Tuning a helical minibinder against a NifU-domain protein

A phenylalanine beside the target's N terminus stands out in a binding site that is otherwise largely polar. It belongs to a NIF system FeS cluster assembly NifU N-terminal domain-containing protein from Gammaproteobacteria, and the sequence here may be one domain of it.

Target: MFINTVTVNIDFDYQGQHYELKDVIDIDHIIYHEDFYHCVYLSIAQSNNIDLHSYQLEIMMDQTIVFSNEKGCVQGCVSQGVLDLVLLKKAYQKVECLPVIERIIQQHIPKLECSDNITKALVDAYILGKNAS

Starting minibinder, 92 residues: SEEKYEAVAQALENLYESLFAEKEASDDEETRRKYKQGVNAVFEAYDEVEKGPSKAELRRLRDELVKKLEELGLDDHAETIREEMEEGIEEV

Predicted complex (target, then binder):
Amino acid sequence: MFINTVTVNIDFDYQGQHYELKDVIDIDHIIYHEDFYHCVYLSIAQSNNIDLHSYQLEIMMDQTIVFSNEKGCVQGCVSQGVLDLVLLKKAYQKVECLPVIERIIQQHIPKLECSDNITKALVDAYILGKNAS
Amino acid sequence: SEEKYEAVAQALENLYESLFAEKEASDDEETRRKYKQGVNAVFEAYDEVEKGPSKAELRRLRDELVKKLEELGLDDHAETIREEMEEGIEEV
């Protein structure tokens, strides 16, 4: 199920026209890209038929992106339209490890009915261990 | 979040995965734009499903999604989602 999305908007003027561009971004596909925001601009261009080799794109990429309608792990990572990418990457790491944690539980304690609190504790321990390198 | 909508949500997820895979497999810019815009239509439909619509509203939503896909030239995807959403709507 695709659940980690966010709506993005850009408003700007170019050659006497006003552009109000909108897109929806699936975080799963770009979260680890070296240039996260560049991916967002390109996605907006594709959704709004802006030529990827145009000067319009260059002007658009100087504009502020407004984030809204955050879903899944993006919830709590946007404040007044501004995305906190560091916070988002931390939230995403927790969601990403859940299948691994569930598999480990099944391998060692089959038929265990884990509470949400036990699962959260295991996620936190996993992340702590992973970051300790 | 509501169990009775799981089949409709799954149909939309299957369509999303198909459209996204087709987009990623294409080198043609116009084709990639077509599939991206299909993906956007799926996102819009999914947002409406989360509002807990009635069966009548879901059938209207299905027809709107099908029409958008047909306008984009994605007729096979439109036929598939028409059938899969109806199966899911019957469970609501």

All structures and binding outcomes below came from computational prediction, and none was measured.

At the start, binder E13, Y16, V42, F43 and Y46 surrounded that phenylalanine, target F2. The binder's first helix also reached target D26 and H29, while its second ran from target L52, past Q46 and D23, to K71. Each step changed the current lead, meaning the best design so far, and was ranked against it.

Step 1 combined F20Q, R33V and K36Y. Binder F20 had rested on target H29, R33 had hydrogen-bonded to the target backbone at A45, Q46 and I50, and K36 had made a salt bridge with target D23 and a hydrogen bond to the V24 backbone. The variant ranked far worse and was dropped. It had no reliable pose, so blaming the loss of those long polar side chains is only an inference.

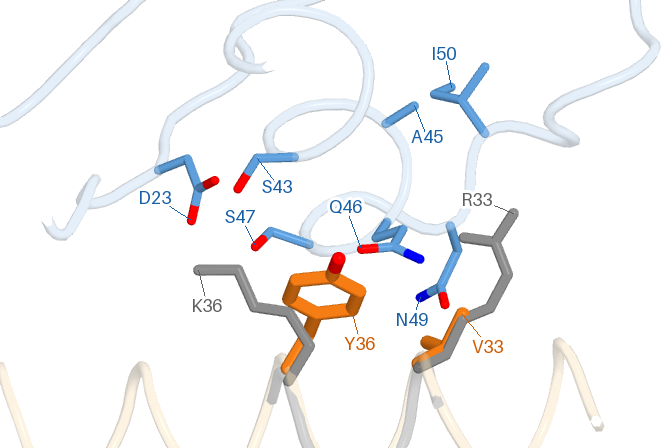
K36Y and R33V laid onto the earlier pose near target D23, Q46 and N49, with old side chains gray, new ones orange and target residues blue. Here and below, any dashes link polar atoms that lie close in one sampled model; the text follows the consensus of the predictions, so the two can differ.

Step 2 made E29W, Q37H and Y46W in the second helix. Binder E29 had touched target L52, Q37 had hydrogen-bonded to target N49, and Y46 had lain against target M1 and F2. This ranked better and became the current lead. W29 spread across target L42, A45, Q46 and L52. H37 kept the N49 bond, added one to the Q46 backbone and touched target S47, while W46 kept the tyrosine's partners. Covering a mostly nonpolar patch with an indole plausibly helped, though no change was tested alone. Binder E30 also ended up near the like-charged target D51.

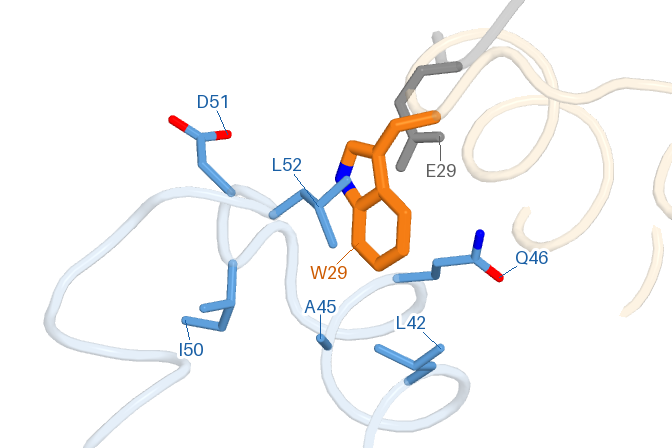
E29W beside target L42, A45, Q46 and L52.

In step 3, K23L replaced a lysine that grazed target Q46, and W29D replaced the tryptophan on the target's L42/L52 patch. The pair ranked far worse. No trustworthy complex emerged, but a short, charged aspartate would be expected to cover leucines poorly.

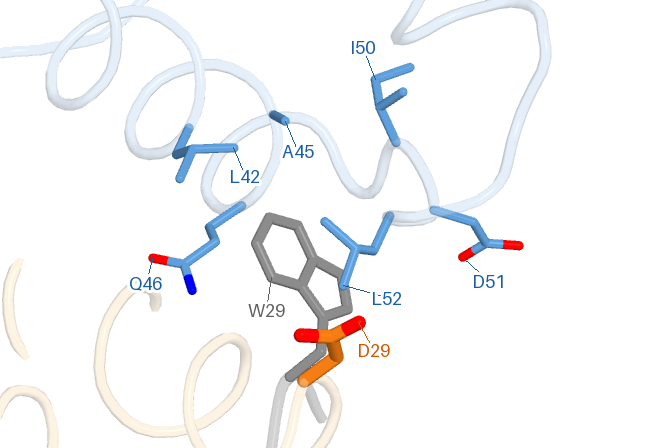
W29D overlaid on the earlier pose, with target L42, A45, Q46 and L52.

Step 4 tried Y16H, R33N and D47Q. Binder Y16 had touched target F2 and hydrogen-bonded to D26 and H29, R33 had lain along target Q46 and N49, and D47 had formed a salt bridge with target K71. The design ranked worse. H16 contacted only target M1 and F2, N33 kept Q46 but lost N49, and Q47 scarcely reached K71. Shorter side chains and a missing charge probably cost something at several points along the interface.

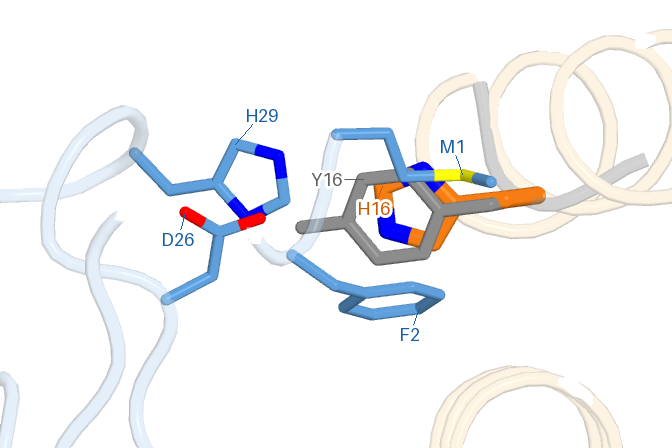
Y16H among target M1, F2, D26 and H29.

Step 5 paired E24A, at a position with no lasting target contact, with W29E, on the leucine patch. It ranked worse than the current lead. A24 made no steady contact either. E29 touched target L52 and hydrogen-bonded to its backbone, but gave up L42, A45 and Q46 and sat near the negative D51. Lost coverage and charge repulsion make position 29 the likelier cause.

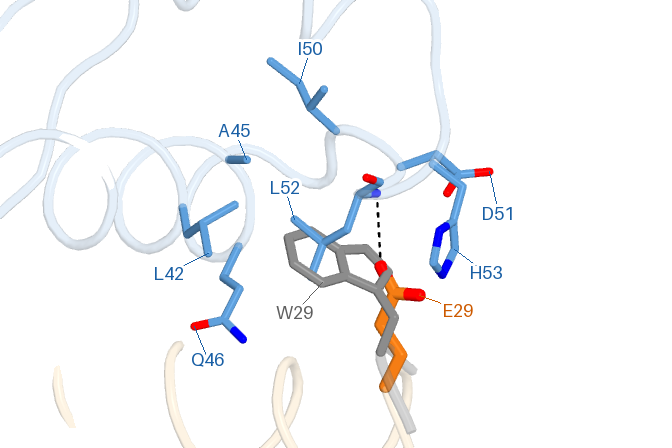
W29E with target L42, Q46, D51 and L52.

W29P, K36Q and R59E made up step 6. Binder W29 had covered the leucine patch, K36 had engaged target D23, V24 and Q46, and R59, in the third helix, had no steady partner on the target. The result ranked far worse, and the binder could not be placed with confidence. Proline may have disturbed the helix as well as removing the ring, and glutamine cannot form a salt bridge.

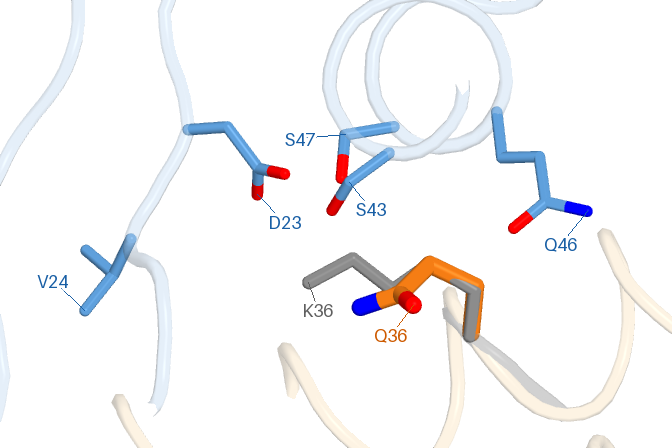
K36Q superimposed on the earlier pose near target D23, V24 and Q46.

Step 7 used W29E and K36Q, again changing the binder's partners for target L52 and D23. This too ranked far worse, without a dependable pose. Since W29E had done less harm in step 5, the lysine seems to contribute in its own right.

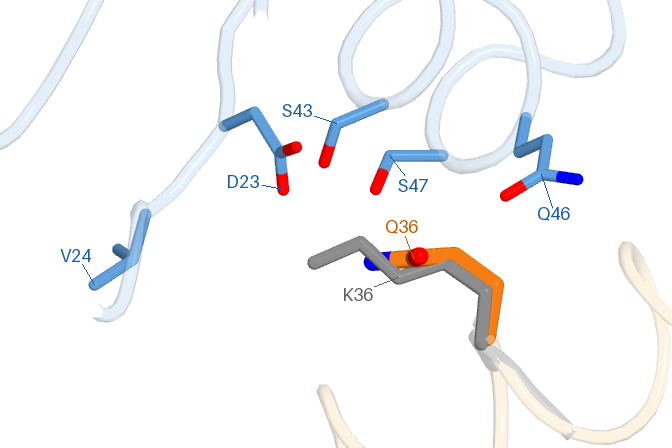
K36Q placed on the earlier pose, with target D23, V24 and S47.

Step 8 brought E13P, R33L and N40M. Binder E13 had hydrogen-bonded to the backbone of target M1, R33 had touched target Q46 and N49, and N40 had hydrogen-bonded to target S47. The combination ranked far worse. With no credible pose to inspect, the suspects are a proline within the first helix and nonpolar side chains facing polar target groups.

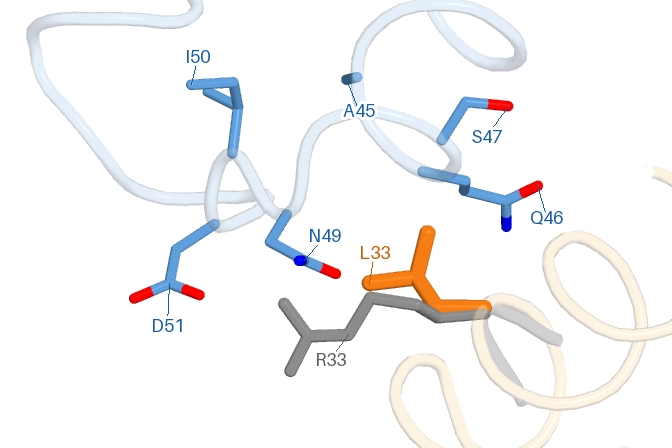
R33L laid onto the earlier pose beside target Q46, S47 and N49.

In step 9 the changes were F20Y, W29E and H37R. Binder F20 had leaned on target H29, W29 on the leucine patch, and H37 on target S47, with hydrogen bonds to Q46 and N49. Against the current lead, it ranked far worse. Y20 kept H29, but E29 held only L52 and R37 found no steady partner. Binder R33 regained its original backbone bonds, which apparently could not offset the losses at 29 and 37.

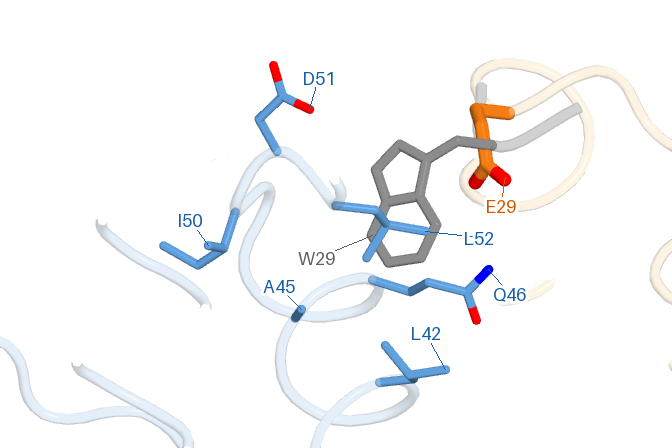
W29E near target L42, A45, Q46 and L52.

Step 10 took F20Y, W29E and K36Q together, at the residues facing target H29, the leucine patch and D23 respectively. The variant ranked worse. Y20 stayed on H29, E29 touched L52 close to the like-charged D51, and Q36 exchanged the D23 and V24 interactions for a hydrogen bond to target S47. The drop was smaller than in step 7, which differed only in lacking F20Y. That suggests the tyrosine helped, although its contacts do not show how.

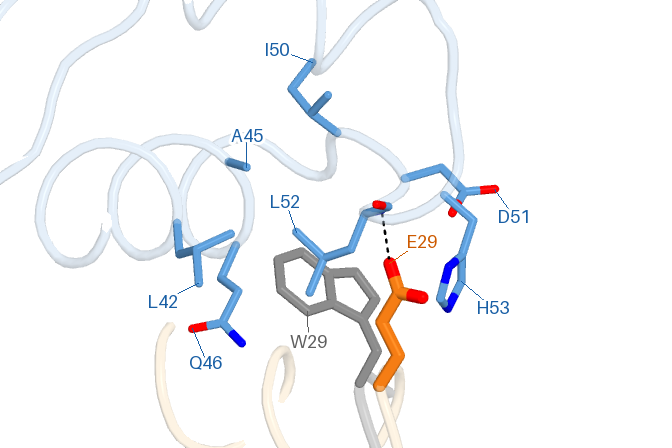
W29E alongside target D51, L52 and H53.

Step 11 joined F20Y to N40L. Binder F20 had touched target H29, and N40 had hydrogen-bonded to target S47. Together they ranked worse. Y20 kept its partner, while L40 lost the bond and settled against target V24. Binder W29 also slipped off target L42, and H37 lost its bond to the Q46 backbone. Leucine's new nonpolar contact was probably a poor trade.

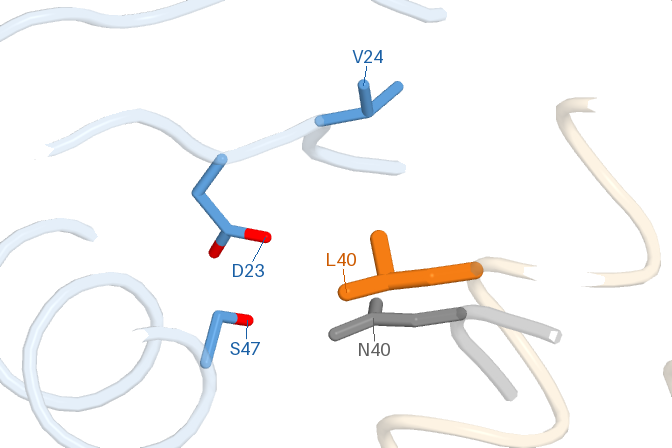
N40L with target D23, V24 and S47.

Step 12 introduced F20N and H37S, where the old rings had met target H29 and target Q46, S47 and N49, respectively. This design also ranked worse. N20 only brushed H29, and S37 had no lasting contact. Both replacements can form hydrogen bonds, but they were probably too short to reach.

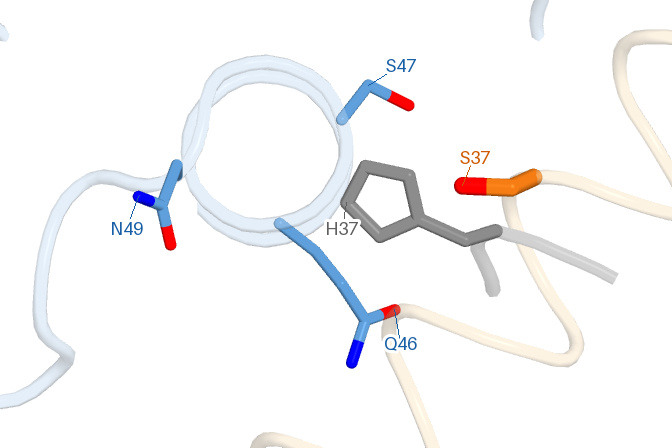
H37S facing target Q46, S47 and N49.

For step 13, F20M, W29H and V42I altered the residues lying on target H29, the leucine patch and F2. The set ranked worse. M20 and I42 kept their predecessors' partners, but the binder's new histidine reached only target L52. A smaller, more polar ring seemingly could not span the patch as tryptophan did.

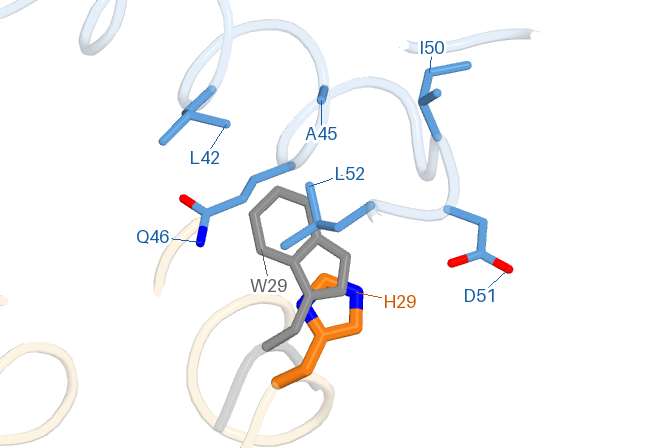
W29H beside target L42, A45, Q46 and L52.

Step 14 put in E17Y and N40Y. Binder E17 had made glancing contact with target H29, and N40 had bonded to target S47. The outcome was a far worse ranking, with no convincing pose. Tyrosine may be too bulky at 40, where leucine and methionine had also appeared in losing designs, though always alongside other changes.

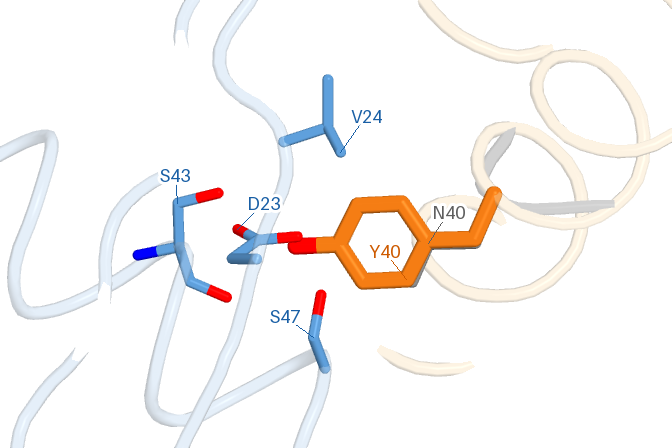
N40Y overlaid on the earlier pose near target D23, V24, S43 and S47.

Step 15 consisted of W29I, R32Q and R33L. Binder W29 had covered the leucine patch, R32 had just skimmed target Q46, and R33 had touched both Q46 and N49. It ranked far worse, and the binder shifted on the target. Q32 hydrogen-bonded to Q46 and L33 still touched it, but I29 had no steady contact. Hydrophobicity alone therefore seems insufficient at 29, although losing R33's reach to N49 may also have mattered.

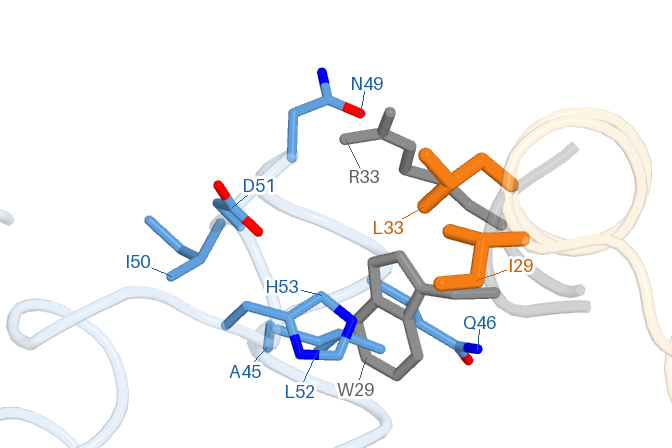
W29I and R33L with target A45, Q46, N49 and L52.

Step 16 made E17D and R32E, at residues that had only lightly touched target H29 and Q46, respectively. The pair ranked better and became the current lead. D17 had no steady target contact, while E32 hydrogen-bonded to Q46 and binder R33 gained a hydrogen bond to target N49. A carboxylate is a good acceptor for a glutamine amide, so a better polar network is a reasonable explanation. Still, E17D was not separated out, and a similar bond from Q32 had not rescued step 15.

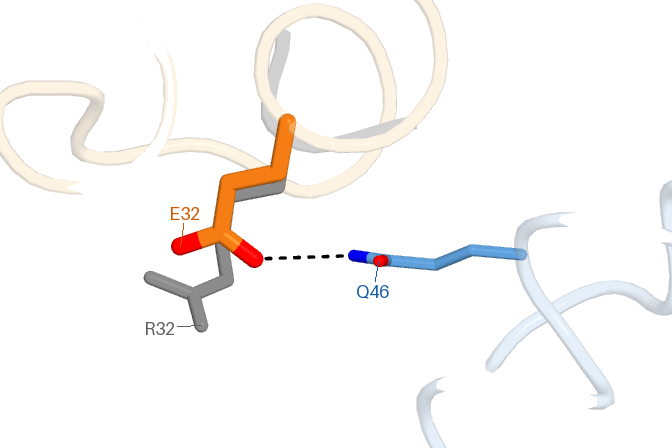
R32E next to target Q46.

Step 17 combined F20Y, at the ring on target H29, with E24S, where the glutamate had no steady target contact. This ranked better, and both changes were kept. Y20 remained on H29, S24 stayed out of steady contact, and binder E32 now also nestled against target Q46. These contacts hardly explain the gain, though a benefit from tyrosine would agree with the comparison of steps 7 and 10.

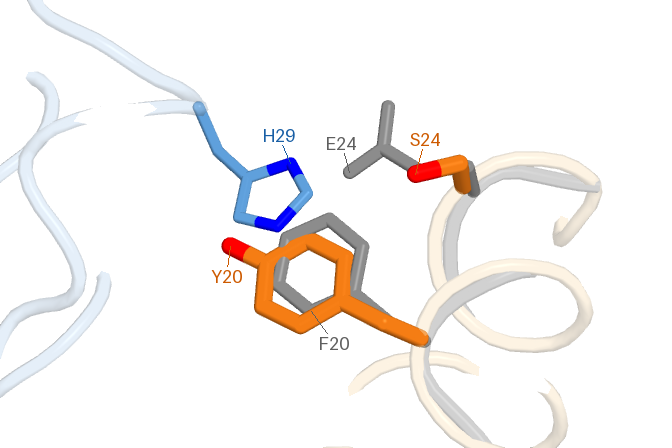
F20Y and E24S with target H29.

The design from step 17 was the best overall, carrying E17D, F20Y, E24S, E29W, R32E, Q37H and Y46W. It ranked far better than the start, and its interface was predicted with confidence.

Final design: SEEKYEAVAQALENLYDSLYAEKSASDDWETERKYKHGVNAVFEAWDEVEKGPSKAELRRLRDELVKKLEELGLDDHAETIREEMEEGIEEV

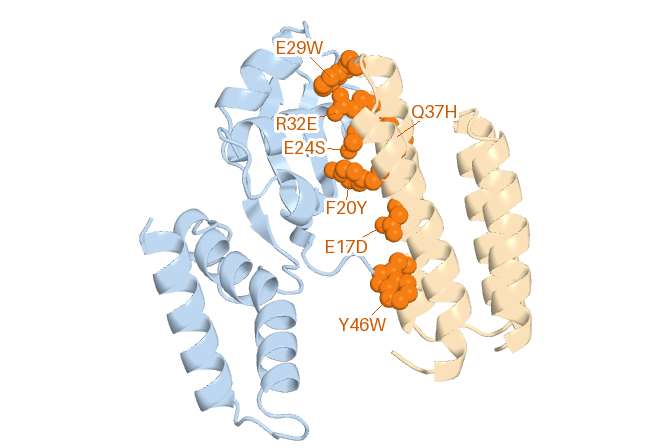
The whole final complex, with the target pale blue, the binder pale orange and side chains that differ from the start as orange spheres.

For this target, the predictions favor nonpolar contacts at both ends of the binder's second helix and a polar stretch between them. At binder position 29 they favor a large, flat aromatic spanning target L42, A45, Q46 and L52, as every design that replaced the tryptophan ranked worse. At the other end, binder Y16, V42, F43 and W46 enclose target F2, with E13 and W46 on M1. Nearby, Y16 also bonds to target D26, and a ring at binder position 20, preferably tyrosine, suits target H29.

In the middle, the favored side chains are polar and long enough to reach their partners: binder K36 for target D23 and the V24 backbone, E32, R33 and H37 around target Q46 and N49, and the compact N40 for target S47. Binder D47 and E50 supply negative charge for target K71. The predictions argue against smaller or acidic residues at 29, removing the charge at 36, serine or arginine at 37, nonpolar replacements at 33 and 40, and proline in the interface helices. Because the changes always came in groups, these preferences are firmest where several steps agreed.